Client: The target is a DUF4375 domain-containing protein from Bacillales, possibly just one domain of it, and the binder is a 65-residue minibinder.

Target sequence: MSMVHLNRHVFNSLDEMSLGTTCFEPLIQAFKEVRMRGGDERTFYTGLSEGQQQLFIFRVYYDHVHHSPEELFWWSAYFLAQPLRWLALKSSFRVHGDDEAAGLLEEIESFLTASGYSQSLEIFDVSRSDMAENLELLNSFNDYYDRLQKHTEVIHQRLAQYIRSHPDEFVNLE

Starting binder: MTLEELIEELNDDDDSGLPKFFELRRAARETGDPAAKEIARLYLEKLRREEIFTDEEIARYARFI

What does the site look like?

Consultant: Target helices present an aromatic patch of W74, W75 and Y78, along with R35 and M36, while a mostly polar stretch runs from L121 to D130. The binder's second helix lies against the patch and that stretch. Every statement here about binding, like every structure, comes from computation rather than measurement.

Client: Take the best design so far as the reference, beginning with the starting binder. How does E23→M/R26→V stack up against it?

Consultant: Behind it in predicted binding. In the reference, binder E23 rests against target S127, and binder R26 forms salt bridges with target D125 and D130. The variant has no reliable pose, but hydrophobic side chains plausibly suit this polar stretch poorly.

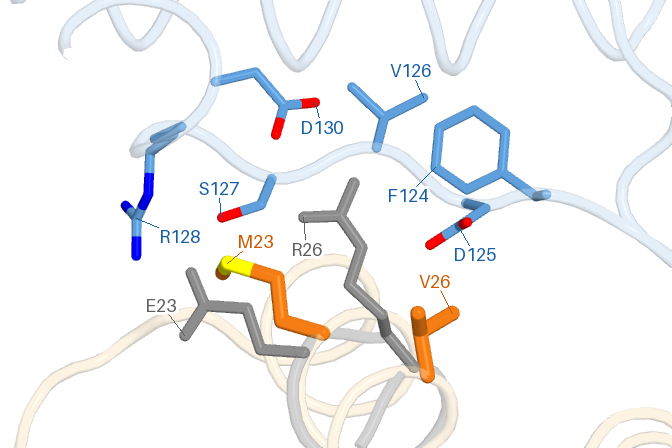
E23→M/R26→V laid onto the reference pose, with old side chains gray, new ones orange and target residues, including D125, S127 and D130, blue. These views use one predicted model apiece and draw its polar contacts as dashes; the text goes by what most predictions agree on, which may be fewer bonds.

Client: What does P19→W/F22→I do to binding?

Consultant: It weakens predicted binding. Binder P19 nestles against target W74, W75 and R128, and binder F22 against target W74 and F124. The variant cannot be placed with confidence. Tryptophan may crowd proline's space, or isoleucine may cover the aromatic surface less well.

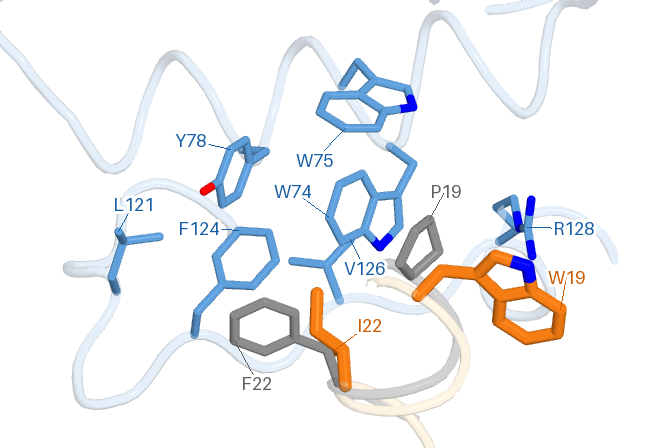
P19→W/F22→I overlaid on the reference pose, near target W74, W75, F124 and R128.

Client: Would E23→R/F64→E be expected to raise or lower binding?

Consultant: Lower it, most likely. Binder E23 touches target S127 and binder F64 touches target E122; where their replacements sit is uncertain. Each could bring like charges together, arginine near target R128 and glutamate near target E122.

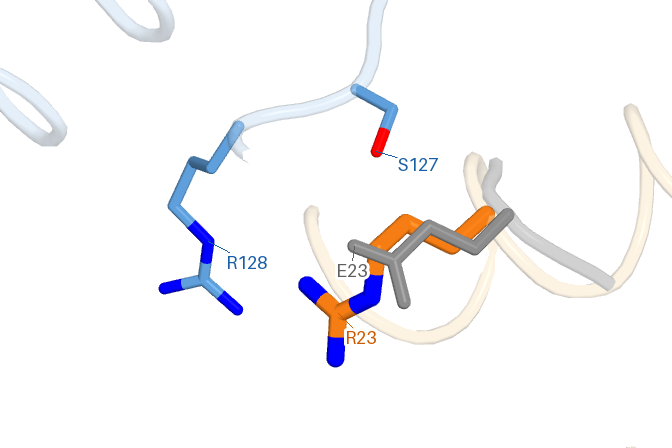
E23→R overlaid on the reference pose, beside target S127 and R128.

Client: Tell me whether E23→Y/E56→H leaves binding better or worse.

Consultant: Worse, by prediction, and without a dependable pose. Binder E56, in the fourth helix, only grazes target G38. That makes replacing the acid beside target S127 with a bulky ring the likelier cause, though the pair doesn't isolate it.

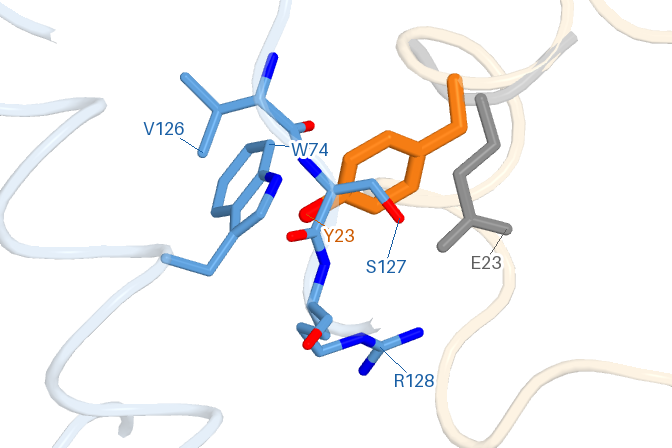
E23→Y overlaid on the reference pose, near target W74, S127 and R128.

Client: True or false: with I52→F, the binder no longer binds as well as the reference.

Consultant: False; it is predicted to bind far better, and becomes the reference. In a binder loop, I52 has no lasting contact, whereas F52 lies against target R35 and M36. The ring probably reaches nonpolar parts of those side chains that isoleucine misses. Elsewhere, binder E23 gains contact with target R128, binder R26 with target S127, and binder R29 pairs with target D125, while binder F64 leaves target E122.

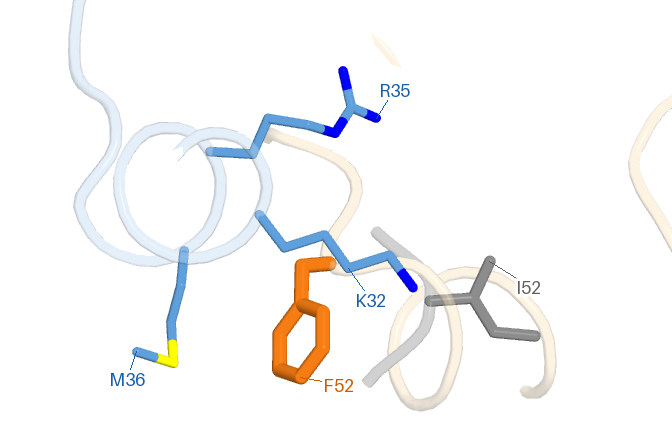
I52→F beside target K32, R35 and M36.

Client: Does R26→K/F52→L weaken or strengthen the association?

Consultant: It greatly weakens the modelled association, leaving no trustworthy pose. Lysine keeps the charge of binder R26 but may not reproduce its bonding to target D125 and D130. Leucine lacks the flat ring that meets target R35 and M36. Either could be responsible.

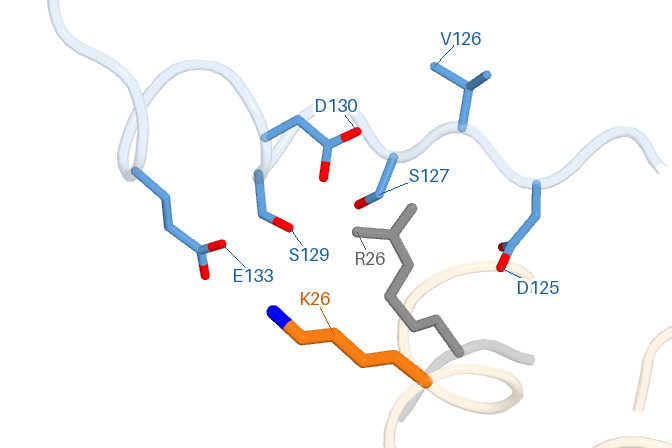
R26→K overlaid on the reference pose, near target D125, S127 and D130.

Client: Where does E23→R/R63→E stand against the reference?

Consultant: Far behind in predicted binding. In the reference, binder E23 forms a salt bridge with target R128, and binder R63 with target E122. The new contacts are unresolved, but reversing these charges would presumably turn attraction into repulsion.

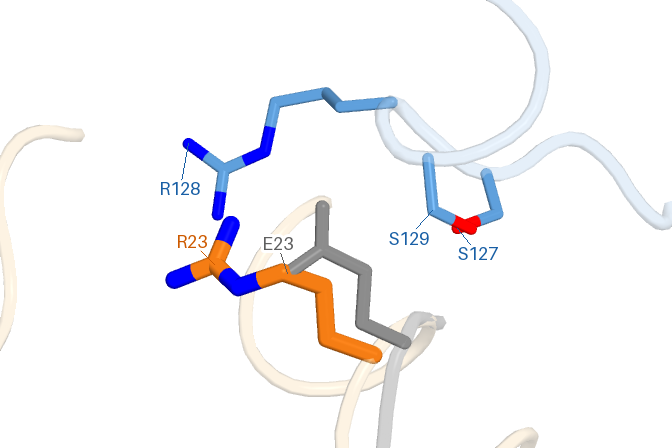
E23→R overlaid on the reference pose, beside target S127, R128 and S129.

Client: What effect does E23→Q/F52→Y have?

Consultant: Computed binding drops sharply, and no clear pose emerges. Glutamine can hydrogen-bond but cannot keep binder E23's salt bridge to target R128. Tyrosine adds a hydroxyl to the ring lying on target R35 and M36, where it may fit poorly. Their effects can't be separated.

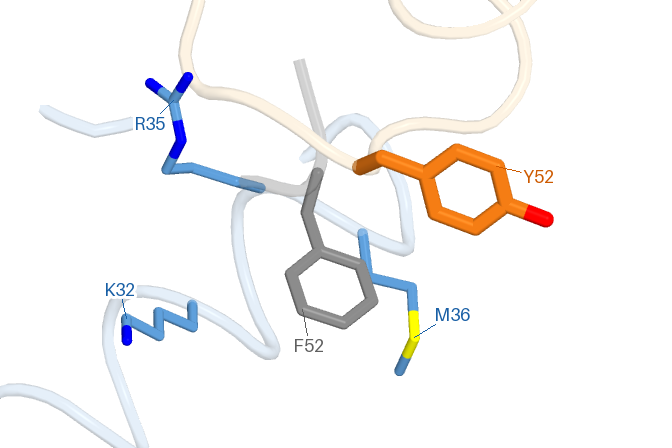
F52→Y overlaid on the reference pose, beside target K32, R35 and M36.

Client: Should E51→A/F53→Q raise or lower binding?

Consultant: It is expected to lower it greatly. Binder E51 only brushes target R35, and A51 gains contact with target M36. However, binder F53 leans on target R35, while Q53 finds no stable partner. The pose shifts, parting binder F52 from target M36 and binder R29 from target D125. The ring at 53 may help seat the loop.

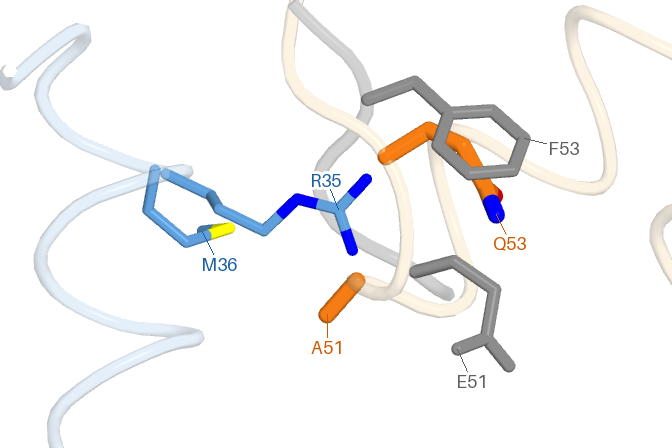
E51→A/F53→Q beside target R35 and M36.

Client: Is binding better or worse with E23→D/Y61→F?

Consultant: Better, by prediction, so both substitutions join the reference. Binder D23 keeps the salt bridge and backbone hydrogen bond to target R128 and adds a hydrogen bond to target S127. Binder Y61 hydrogen-bonds to target Y78, which F61 hardly touches. The shorter acid may fit the target loop more closely, though neither substitution is tested alone.

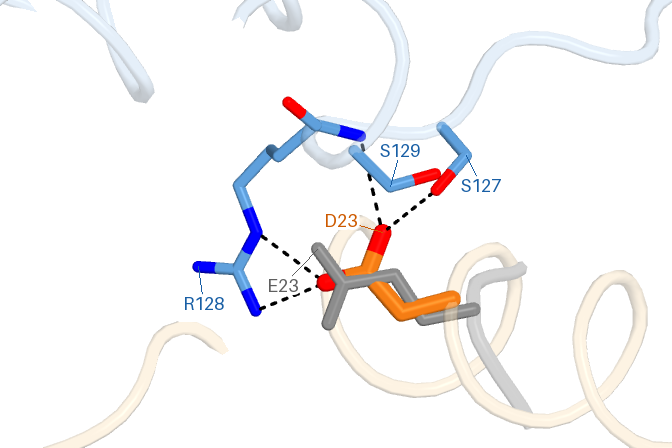
E23→D beside target S127, R128 and S129.

Client: True or false: L18→I/P19→G binds less well than the reference.

Consultant: True, far less well in the prediction. Binder L18 spans target W74, W75 and Y78, but I18 retains only Y78. Binder G19 merely skims target W74 and R128, where proline sits snugly. The binder shifts, and its F22 loses target W74. Branching near the backbone and losing proline's ring probably spoil the fit to the aromatic patch.

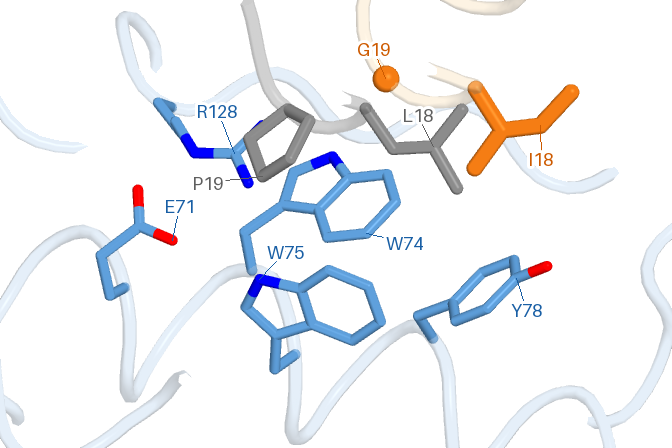
L18→I/P19→G near target W74, W75, Y78 and R128.

Client: Does R26→Y/R60→Q strengthen or weaken the association?

Consultant: It weakens the predicted association considerably. Binder Y26 still touches target S127 and hydrogen-bonds to target E133, but arginine's salt bridges to target D125 and D130 disappear. Binder Q60 trades packing against target L121 for a hydrogen bond to its backbone, and binder R25 loses its bond to target F124. The new neutral bonds apparently don't make up for the lost ones.

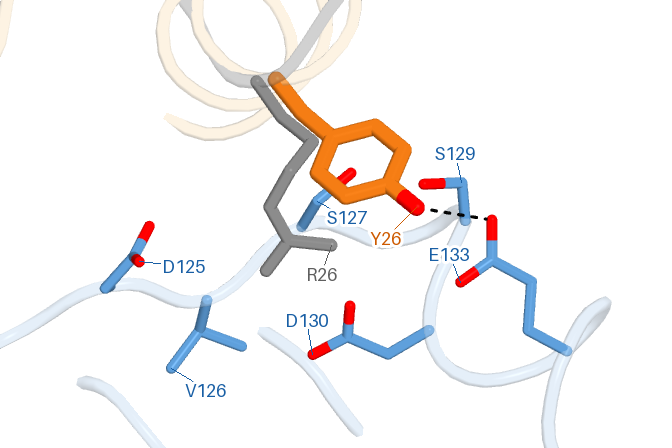
R26→Y near target D125, S127, D130 and E133.

Client: How does D15→E/P19→W compare with the reference?

Consultant: It falls far behind in computed binding. Binder E15 preserves the salt bridge to target R128, but W19 loses proline's contact with target W75. The pose moves, and binder D23 loses its hold on target R128. My inference is that the large ring displaces the helix.

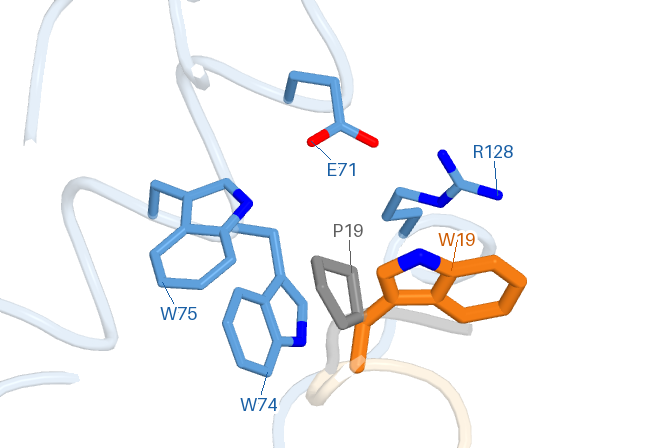
P19→W near target E71, W74, W75 and R128.

Client: What does E9→L/L10→M do to binding?

Consultant: It strengthens predicted binding, and this variant becomes the reference. Both positions lie in the binder's first helix, without persistent target contact before or after, so the contacts don't explain the gain.

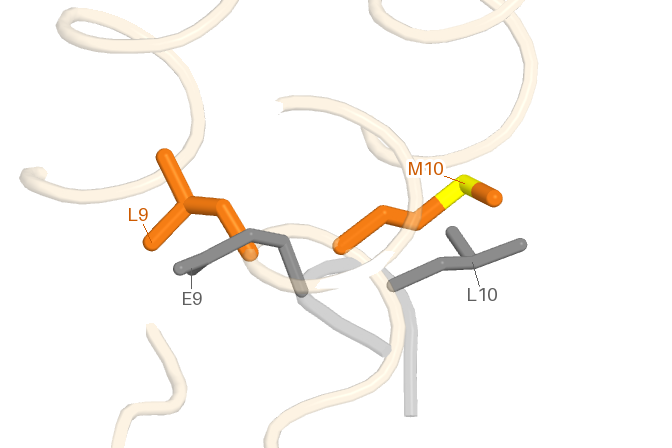
E9→L/L10→M, with no target residue close enough to be drawn.

Client: Would you expect F52→D/R63→H to raise or lower binding?

Consultant: The prediction is a steep fall, with no credible pose. Binder F52 covers target M36, and binder R63 hydrogen-bonds to the backbone of target E122. Aspartate is probably a poor partner for methionine, and histidine may lack arginine's reach.

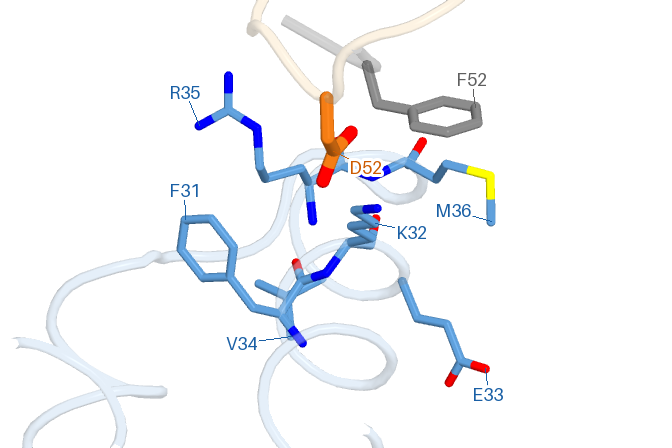
F52→D overlaid on the reference pose, near target K32, R35 and M36.

Client: Does F52→D/R60→E leave binding better or worse?

Consultant: Far worse, as modelled. Binder D52 keeps the hydrogen bond from its backbone to target R35 but loses the packing against target M36. Binder E60 gives up arginine's contact with target L121, and binder R25 loses its salt bridge to target D125. This suggests that the side chain at 52 matters beyond the backbone bond, although position 60 may contribute.

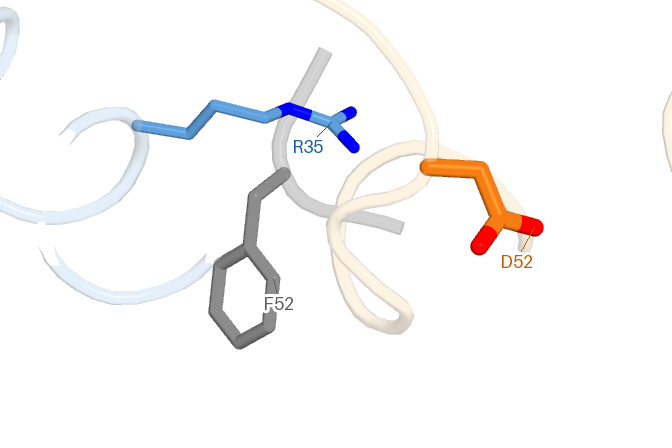
F52→D beside target R35, with the old binder laid onto the new pose.

Client: True or false: with P19→L/D23→N, binding falls short of the reference.

Consultant: True, far short by prediction, and the variant's placement is uncertain. Leucine may not fit proline's niche against target W74 and W75. Asparagine has roughly aspartate's shape but lacks the charge that pairs with target R128.

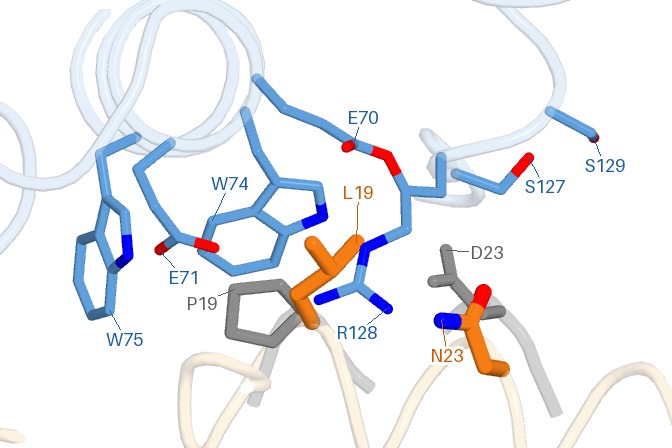
P19→L/D23→N near target W74, W75, S127 and R128.

Client: Does D23→R weaken or strengthen the association?

Consultant: It greatly weakens the computed association, with no convincing pose. Binder D23 bonds to target S127 and R128, and here the loss belongs to one substitution. A long, positive side chain probably both breaks that arrangement and repels target R128.

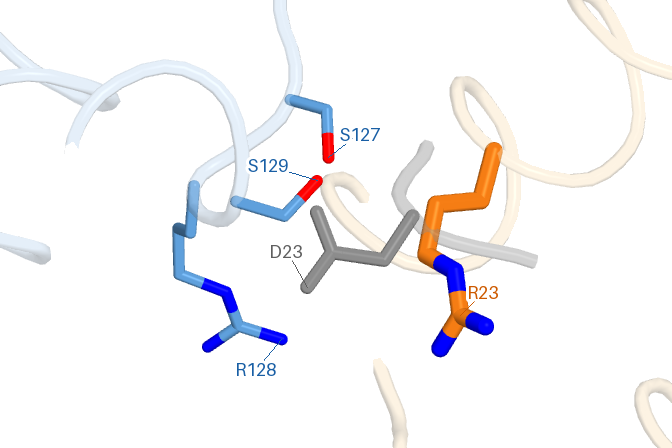
D23→R beside target S127, R128 and S129.

Client: Which design comes out best overall?

Consultant: The one carrying E9→L/L10→M/E23→D/I52→F/Y61→F. It is predicted to bind far better than the starting binder, with a confidently modelled interface.

Final binder: MTLEELIELMNDDDDSGLPKFFDLRRAARETGDPAAKEIARLYLEKLRREEFFTDEEIARFARFI

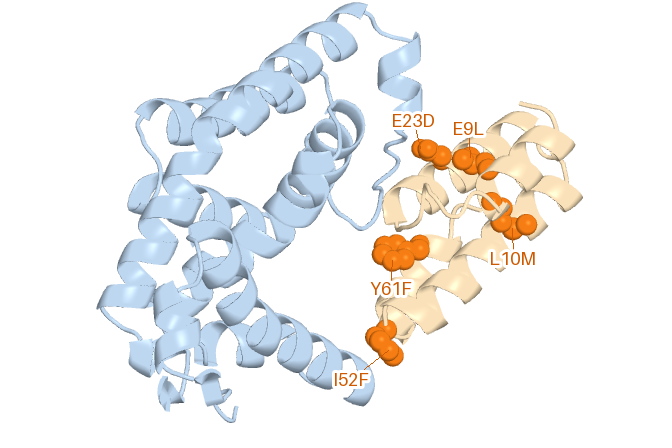
The whole final complex, with the target pale blue, the binder pale orange and side chains that differ from the start as orange spheres.

Client: What does this target want from a binder?

Consultant: The predictions favor phenylalanine at binder position 52, against target R35 and M36, and an acid at 23, aspartate in the best design, against target S127 and R128. Only these positions have evidence from single substitutions.

Paired substitutions suggest keeping binder L18, P19 and F22 as close-fitting nonpolar cover for the aromatic patch, binder F53 against target R35, and binder R26 for target D125 and D130. In the final model, binder R25 and R29 also pair with target D125, while binder R60 and R63 reach target L121 and E122. Binder L9 and M10 help as a pair, for reasons unknown.

The predictions argue against a positive charge at 23 and, less directly, against neutral residues there, glycine or bulky replacements at 19, and acids at 52, 60 or 63. Even mild substitutions, such as lysine at 26 or tyrosine at 52, appear only in variants predicted to bind far less well.